User: The target is a response regulator receiver domain-containing protein from Cryptosporangium, and the binder is an antibody Fv, numbered sequentially along its heavy (HC) and light (LC) chains.

Target: MTDGGGATGRSRRVLIVEDQPDLAALFTLQLQALGWRVDQVGTEAEAIQIAATEPPDAIIIDTLIPAADGQPLIDRLRAELAGRPCRLIISTIYEPSDFAGVDVDAVLTLPHHRAALEYALLAS

Starting design: VH: EVQLVQSGAEVKKPGESLKISCKGSGYTFTNHDIGWVRQMPGKGLEWMGIIFLGVSVTRYSPSFQGQVTISADKSISTAYLQWSSLKASDTAMYYCARIKKQILVLEFWGQGTLVTVSS VL: DIVMTQSPDSLAVSLGERATINCKSSQSIDYGYNKSSDLAWYQQKPGQPPKLLIYWASTRASGVPDRFSGSGSGTDFTLTISSLQAEDVAVYYCQQAYDLNLTFGQGTKVEIK

Predicted structure:
């Protein structure tokens, strides 16, 4: 795919945080079709480690539920990213308003469709 | 006040190159994305493509892929639409527009640039 | 491509009367958990650029008069002007935002009768 690398020409990386293997495989195929290099981890702890050691251009988090406060994870990820540009995106079966107090760049409702996914990753 | 000011009307001959501009003011230019729309004389609106200014990525309508180049100069808050070789069928009004946050709709529009390509 | 088809192509309405414009998409453009539709309406007055009226099928853009309303879901959408004013003479376009390859309806011309 020729247009996933922005002005510099390199492919952008996205990290998927998803504990369901079939869903992670589906997201990976969708993102690869959009020209992204895709890494995946099954846990929030792994995501924090990757943010610290190999920061991606975006992180899609599909492990949060409204009953659990997601802001501590987001705060930790931003701290590990240390000001590096990285879009933080919640993917969910719940309503976006259930995450209104969580400081993320976008909330995507499942099932993903191409325009919503690409816009969430690229939008300014 | 948000404004998108486009360059003036152009009269060109087939085969000539052209680059038209769209300057944004009244907002932080790189915090929003810019789309381009063509309107042929007496016809409807046609999506041409978008530049995502934060990441400098472009996406084109299939009908315009390879036909035009969308670009920007962030240092002067300006987006561009350009042709390497104009055709008579490129005669149209061209609009730039700022994309609304959260949905791919065209919230603020430039005044338009009329491009006339004739022998 | 998602094809957007408007009806009618033109419409003549007396001042103060209701104008109704329909837009049909070739596939559902509903998005997300709340059944929002990725559907916008634009007004283009003679000699002017288009202006956003409605997004998410029914949300009025800032500064748009209350007489403009949008409705519908799935594949069938409607723009209603409850009491037509002289300044509402324009061409109206629907647009889907469901696909990154945005598409517009062919337009509906509204005139005073």
């Amino acid at each position: 795919m020729t247009d996933g690398g922005g002005a510099t020409g390199r492919s952008r990386r996205v990290l998927i945080v998803e504990d369901q293997p079939d869903l992670a495989a589906l997201f990976t195929l969708q993102l690869q079709a959009l020209g992204w290099r895709v890494d995946q981890v099954g846990t929030e702890a792994e995501a924090i480690q990757i943010a610290a050691t190999e920061p991606p251009d975006a992180i899609i988090i599909d492990t949060l539920i409204p009953a659990a406060d997601g802001q501590p994870l987001i705060d930790r990820l931003r701290a590990e990213l240390a000001g590096r540009p990285c879009r933080l995106i919640i993917s969910t079966i719940y309503e976006p308003s259930d995450f209104a107090g969580v400081d993320v760049d976008a909330v995507l409702t499942l099932p993903h469709h191409r325009a919503a996914l690409e816009y969430a990753l690229l939008a300014s | 006040e948000v404004q998108l000011v486009q360059s003036g009307a152009e009269v060109k001959k087939p085969g000539e190159s052209l680059k038209i501009s769209c300057k944004g003011s009244g907002y932080t230019f790189t915090n929003h994305d810019i789309g381009w729309v063509r309107q042929m004389p007496g016809k409807g609106l046609e999506w041409m493509g978008i530049i995502f200014l934060g990441v400098s990525v472009t996406r084109y309508s299939p009908s315009f892929q390879g036909q035009v180049t969308i670009s920007a100069d962030k240092s002067i808050s300006t987006a561009y639409l350009q042709w390497s070789s104009l055709k008579a069928s490129d005669t149209a009004m061209y609009y730039c527009a700022r994309i609304k946050k959260q949905i791919l709709v065209l919230e603020f529009w430039g005044q338009g640039t009329l491009v006339t390509v004739s022998s | 491509d998602i094809v957007m088809t408007q009806s009618p192509d033109s419409l003549a309405v007396s001042l103060g009367e209701r104008a109704t414009i329909n837009c049909k998409s070739s596939q559902s453009i509903d998005y997300g958990y709340n059944k929002s539709s990725d559907l916008a309406w634009y007004q283009q007055k003679p000699g002017q650029p288009p202006k956003l009226l409605i997004y998410w099928a029914s949300t009025r853009a800032s500064g748009v008069p209350d007489r403009f309303s949008g409705s519908g879901s799935g594949t069938d959408f409607t723009l209603t002007i409850s009491s037509l004013q002289a300044e509402d003479v324009a061409v109206y376009y629907c647009q889907q935002a469901y696909d990154l390859n945005l598409t517009f309806g062919q337009g509906t011309k509204v005139e005073i009768k």

How does this design sit?

Model: It covers the target's final helix and neighbouring loops. HC Phe52 rests on target Tyr119, Leu122 and Ala123, HC Asp33 hydrogen-bonds to target Ser124, and HC Arg59 pairs with target Glu118. LC Tyr31 and Tyr98 meet target His113. All structures and outcomes here are computed rather than measured.

User: What do HC p.Asp33Ser, p.Gly54Gln and p.Leu104Phe with LC p.Tyr33Ile do to affinity?

Model: They lower predicted affinity. In the parent, the best design so far, HC Asp33 and Gly54 bond to target Ser124, HC Leu104 meets target Tyr119, and LC Tyr33 meets target Glu95. The candidate has no reliable placement, so no single swap can be blamed.

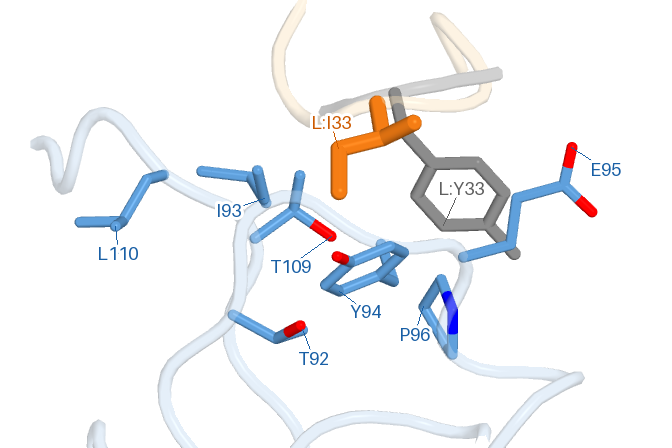
LC p.Tyr33Ile overlaid on the parent's pose near target Glu95, with the old side chain gray, the new orange and target residues blue. Dashes in these pictures mark polar contacts in a single prediction; some don't hold up in repeat predictions, and the text doesn't count them.

User: How do HC p.Phe52Ile and LC p.Tyr31Gln affect the bound state?

Model: The modelled complex is destabilised, and its arrangement is uncertain. Both swaps remove rings, one from target Tyr119, Leu122 and Ala123, the other from target His113 and Ala116. The replacements may cover these surfaces less well.

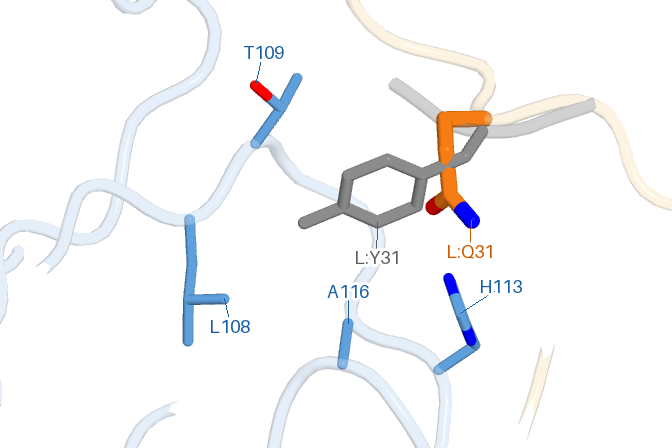
LC p.Tyr31Gln overlaid on the parent's pose near target His113 and Ala116.

User: Do HC p.Asp33Trp and p.Gly54Ala leave binding unchanged?

Model: No, predicted binding goes down. Both original residues hydrogen-bond to target Ser124. Added bulk might crowd that spot, though the candidate docks too uncertainly to tell.

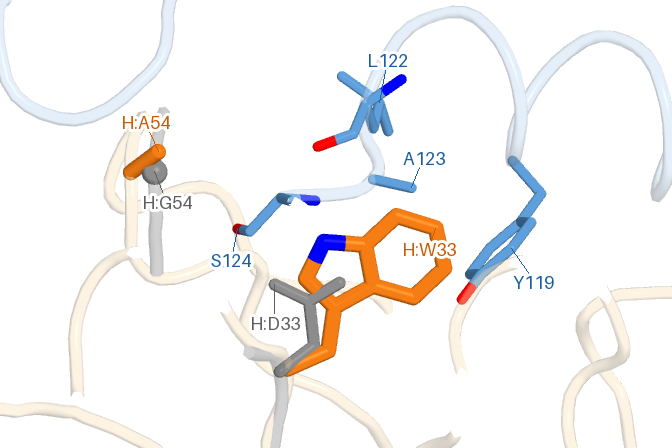
HC p.Asp33Trp and p.Gly54Ala overlaid on the parent's pose near target Ala123 and Ser124.

User: What consequence do HC p.Asp33Val and p.Gln102Trp have?

Model: Binding is predicted to weaken, with no settled pose. Valine cannot make aspartate's side-chain bonds to target Ser124, and a large ring replaces a glutamine that only grazes target Tyr119. Either could matter.

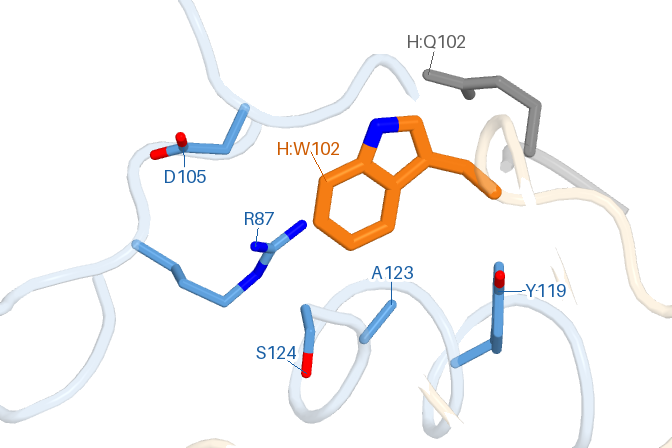
HC p.Gln102Trp overlaid on the parent's pose near target Asp105 and Tyr119.

User: What do HC p.His32Thr and p.Val55Tyr do to affinity?

Model: They lower computed affinity, and the docking is unreliable. HC His32 only brushes target Ser124, but HC Val55 nestles against target Arg12 and Leu122, bonding to the arginine through its backbone. Tyrosine may be too large there.

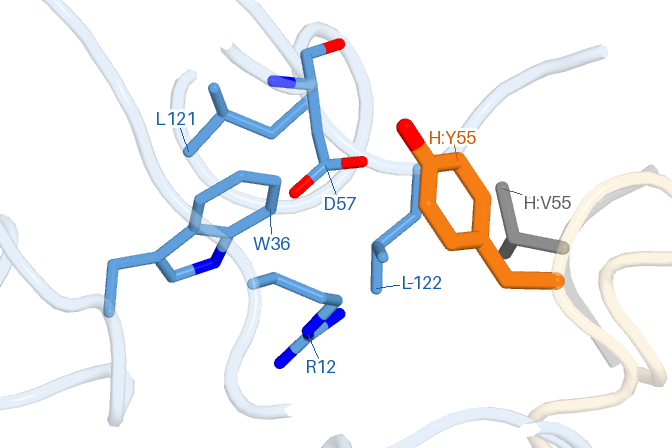
HC p.Val55Tyr near target Arg12 and Leu122.

User: How do HC p.Phe52Tyr and p.Ile99Pro affect the bound state?

Model: It is greatly stabilised in the prediction, making this candidate the parent. Tyrosine keeps the ring against target Tyr119, Leu122 and Ala123, while proline, like isoleucine, just skims Tyr119. LC Tyr33 gains target Ile93, and HC Arg59 loses a bond to target Asp3 and packing against target Glu118. These contacts hardly explain the gain; proline may stiffen its loop helpfully.

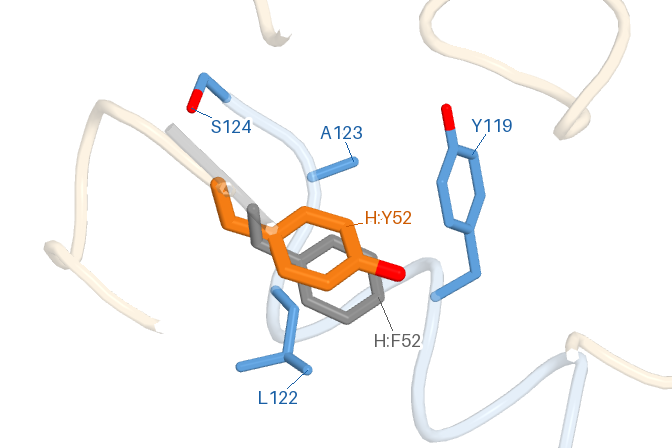
HC p.Phe52Tyr near target Tyr119, Leu122 and Ala123.

User: Do LC p.Asp38Ile and p.Leu100Met leave binding unchanged?

Model: No, predicted binding drops sharply, leaving no dependable pose. LC Asp38 has no lasting target contact, whereas LC Leu100 fits against target Ala115, Glu118 and Tyr119. Flexible methionine may suit that helix face less well.

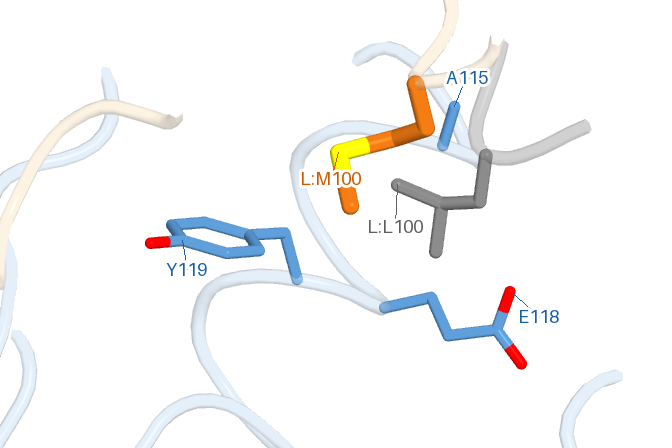
LC p.Leu100Met near target Ala115, Glu118 and Tyr119.

User: What consequence do HC p.Val57Glu and LC p.Asp38Tyr have?

Model: Predicted binding becomes stronger, and both swaps carry forward. Where valine merely grazes target Arg12, glutamate forms a salt bridge, and the new tyrosine reaches target His113. LC Tyr31 gains a bond to the backbone of target Pro111 but leaves target Ala116. Charge pairing and ring packing may both contribute.

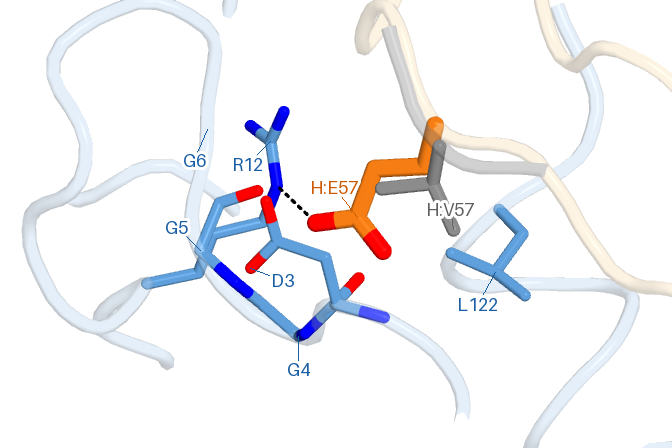
HC p.Val57Glu near target Arg12 and Leu122.

User: What do HC p.Gln102Trp and LC p.Leu100Phe do to affinity?

Model: They lower predicted affinity steeply, with no trustworthy placement. HC Gln102 lightly touches target Asp105, Ala106, Val107 and Tyr119, while LC Leu100 lies against the helix. Either site may lack room for a ring.

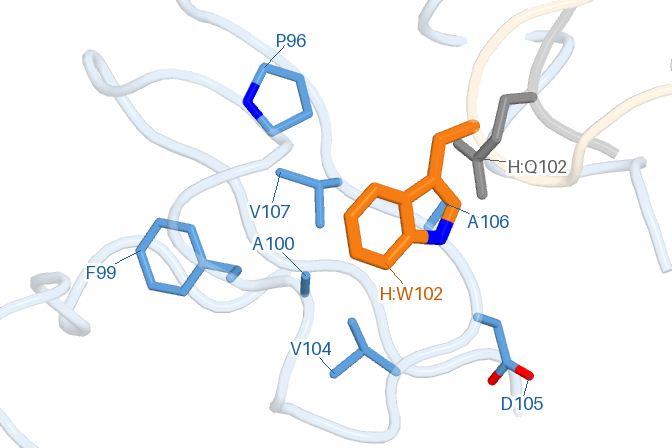
HC p.Gln102Trp near target Asp105, Ala106 and Val107.

User: How do HC p.Asp33Pro and p.Leu104Met with LC p.Asp30Thr and p.Asn34Tyr affect the bound state?

Model: The modelled complex is stabilised, so all four enter the parent. LC Asn34 scarcely reaches target Glu95, but tyrosine bonds to the backbones of target Ile93 and Glu95 and lies against Tyr94, Glu95 and Thr109. That plausibly helps, although no swap is isolated.

HC Pro33 keeps the packing on target Ala123 and Ser124 without aspartate's hydrogen bonds, so those appear dispensable here. HC Leu53 and Gly54 now bond to Ser124, backbone to backbone. HC Met104 stays on target Tyr119, and LC position 30 still makes no steady contact.

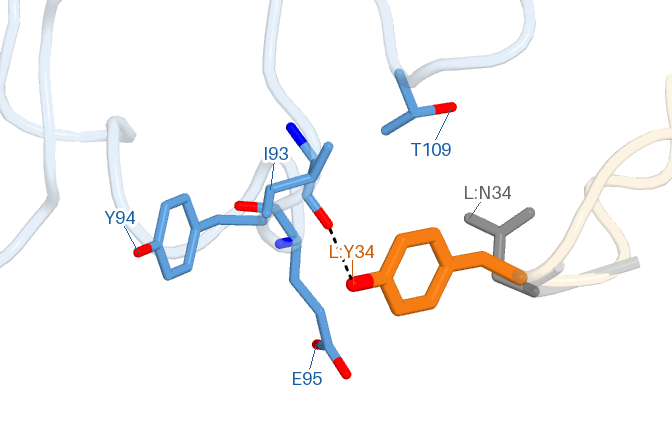
LC p.Asn34Tyr near target Ile93, Tyr94, Glu95 and Thr109.

User: Do HC p.Gln102Phe with LC p.Tyr31His, p.Tyr34Met and p.Tyr38Arg leave binding unchanged?

Model: No, computed binding falls greatly, and the pose is unresolved. Phenylalanine cannot reproduce glutamine's bond to the backbone of target Val107. The three tyrosines cover the target loops around Glu95 and His113, so much of that grip probably goes at once.

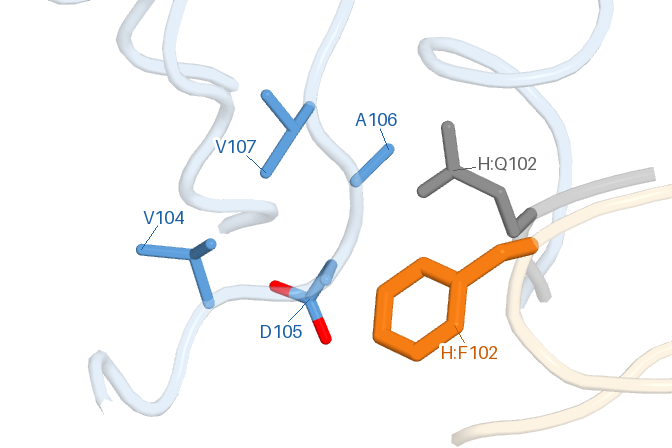
HC p.Gln102Phe overlaid on the parent's pose near target Ala106 and Val107.

User: What consequence do HC p.Tyr52Leu and p.Gln102Asn have?

Model: Predicted binding becomes much weaker, without a convincing pose. Leucine removes the ring from target Tyr119, Leu122 and Ala123. Asparagine keeps glutamine's amide but may be too short to reach target Val107.

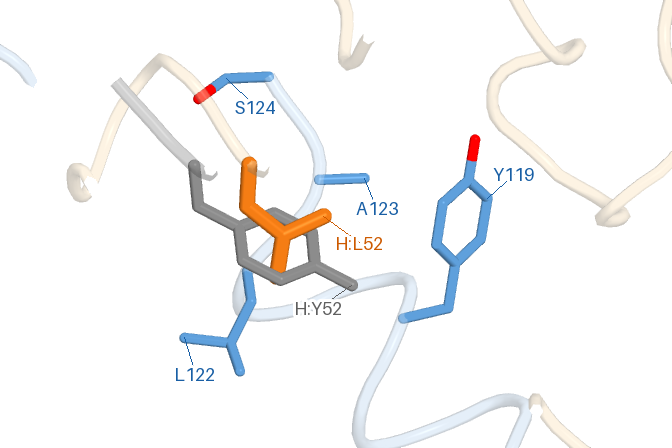
HC p.Tyr52Leu near target Tyr119, Leu122 and Ala123.

User: What do HC p.Glu57Lys and LC p.Tyr31Arg do to affinity?

Model: They cut expected affinity severely, leaving the placement unclear. Lysine replaces target Arg12's salt-bridge partner with a like charge, which probably repels it. Arginine removes a ring that lies against target His112 and His113 and bonds to the His112 backbone.

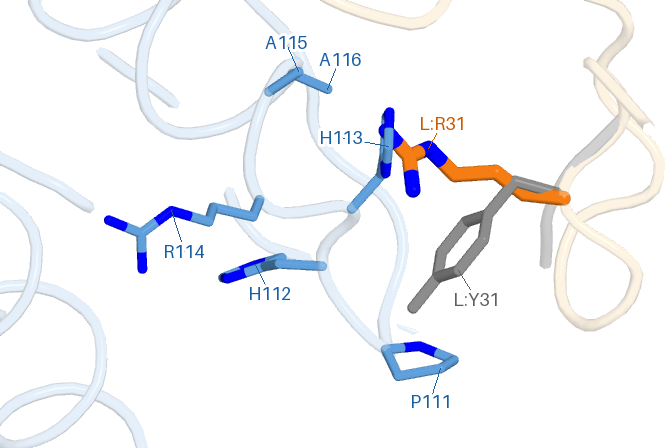
LC p.Tyr31Arg overlaid on the parent's pose near target His112 and His113.

User: How do HC p.Leu53Val and p.Arg59Trp affect the bound state?

Model: It is strongly destabilised in the prediction, with no clear docking. HC Arg59 sits near the like-charged target Arg12, but also makes a salt bridge with target Glu118 that tryptophan cannot. Valine's branching might additionally disturb the backbone bond from HC position 53 to target Ser124.

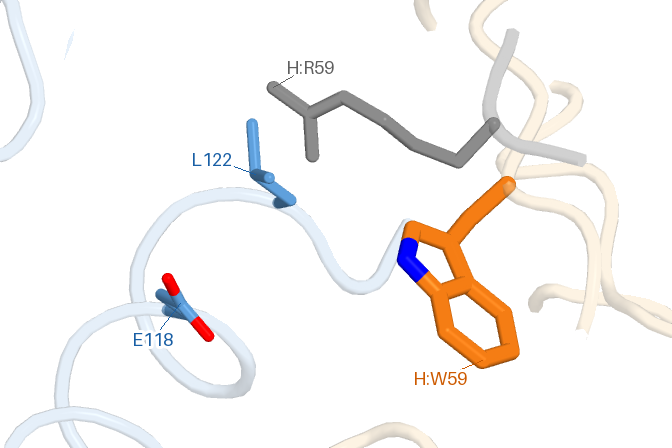
HC p.Arg59Trp near target Glu118 and Leu122.

User: Do HC p.Gly54His and LC p.Tyr38Asp leave binding unchanged?

Model: No, predicted binding goes far down. Histidine retains the backbone bond to target Ser124 and adds packing there and on target Pro85. Aspartate trades packing on target His113 and Ala116 for a hydrogen bond to His113. However, the pose shifts: HC Pro33 loses Ser124, and LC Tyr31 loses target His112. The new contacts apparently fail to compensate.

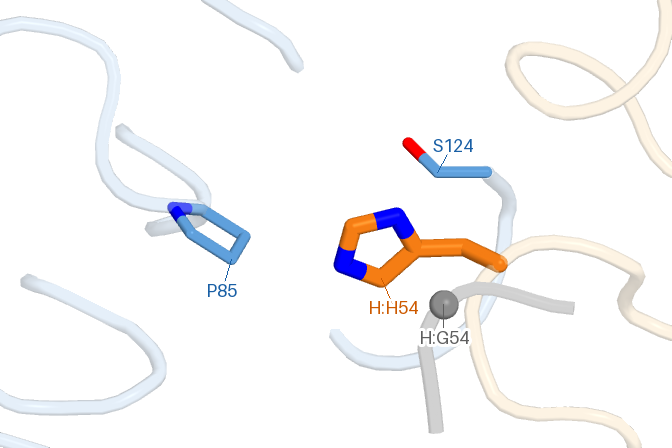
HC p.Gly54His near target Pro85 and Ser124.

User: What consequence do HC p.Pro33Ile and p.Arg59Trp with LC p.Tyr34Phe and p.Tyr98His have?

Model: Modelled binding weakens greatly, and no pose is credible. Phenylalanine lacks the hydroxyl for bonding to the backbone of target Ile93 and Glu95, and tryptophan forfeits the bridge to target Glu118. HC Pro33's packing on target Ala123 and Ser124, and LC Tyr98's on target His113, may also suffer.

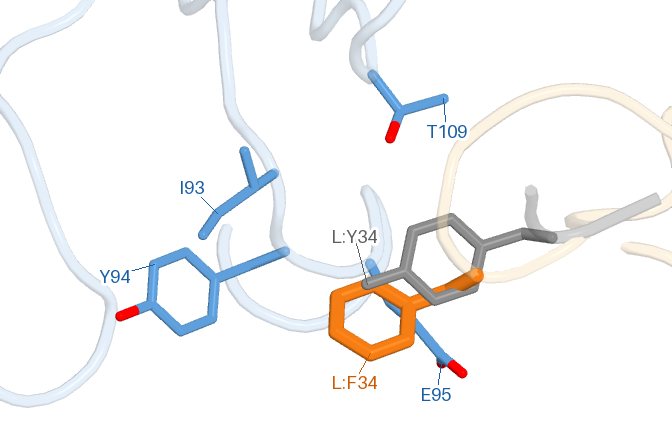
LC p.Tyr34Phe near target Ile93, Tyr94 and Glu95.

User: What do HC p.Tyr52Ile and p.Gly54Tyr with LC p.Tyr31Thr and p.Leu100Arg do to affinity?

Model: They lower predicted affinity drastically, with the docking in doubt. Rings disappear from beside target Tyr119 and His113, bulk arrives near target Ser124, and a charge replaces leucine against the helix. Their separate effects cannot be untangled.

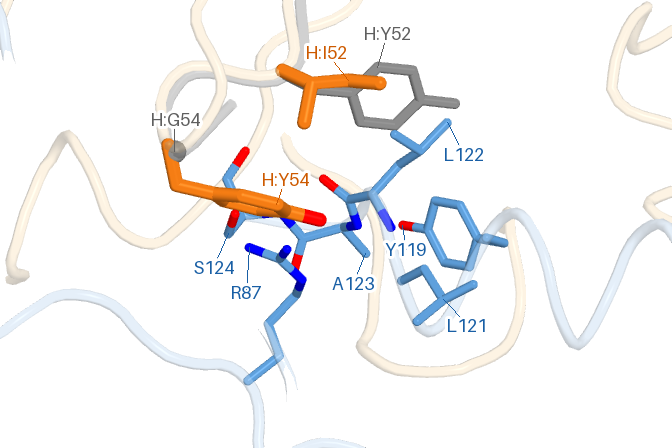
HC p.Tyr52Ile and p.Gly54Tyr overlaid on the parent's pose near target Tyr119, Leu122 and Ser124.

User: Which design comes out best?

Model: The one carrying HC p.Asp33Pro, p.Phe52Tyr, p.Val57Glu, p.Ile99Pro and p.Leu104Met with LC p.Asp30Thr, p.Asn34Tyr and p.Asp38Tyr. It is predicted to bind far better than the start, with moderate confidence in its interface.

Final design: VH: EVQLVQSGAEVKKPGESLKISCKGSGYTFTNHPIGWVRQMPGKGLEWMGIIYLGVSETRYSPSFQGQVTISADKSISTAYLQWSSLKASDTAMYYCARPKKQIMVLEFWGQGTLVTVSS VL: DIVMTQSPDSLAVSLGERATINCKSSQSITYGYYKSSYLAWYQQKPGQPPKLLIYWASTRASGVPDRFSGSGSGTDFTLTISSLQAEDVAVYYCQQAYDLNLTFGQGTKVEIK

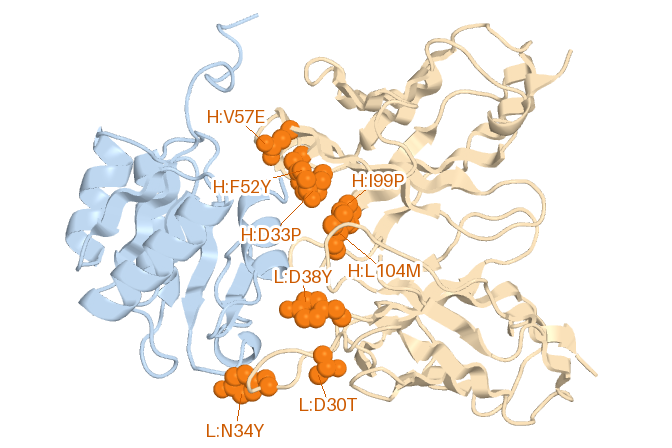
The whole final complex, with the target pale blue, the binder pale orange and side chains differing from the start as orange spheres.

User: What does this target want from a binder?

Model: The predictions favor covering the target helix around Tyr119 with an aromatic ring at HC 52, leucine at LC 100, and nonpolar support from HC Pro99 and Met104. Near target Ser124, they favor compact HC Pro33 and Gly54 and backbone hydrogen bonds. Tyrosines at LC 31, 38 and 98 surround target His113, while LC Tyr34 holds the loop around target Glu95. HC Glu57 and Arg59 complement target Arg12 and Glu118, and HC Gln102 reaches the backbone of target Val107.

They disfavor removing those rings, breaking the charge pairs, enlarging HC 54 or 55, and replacing HC Gln102 or LC Leu100. Because every candidate combines swaps, each preference remains an inference.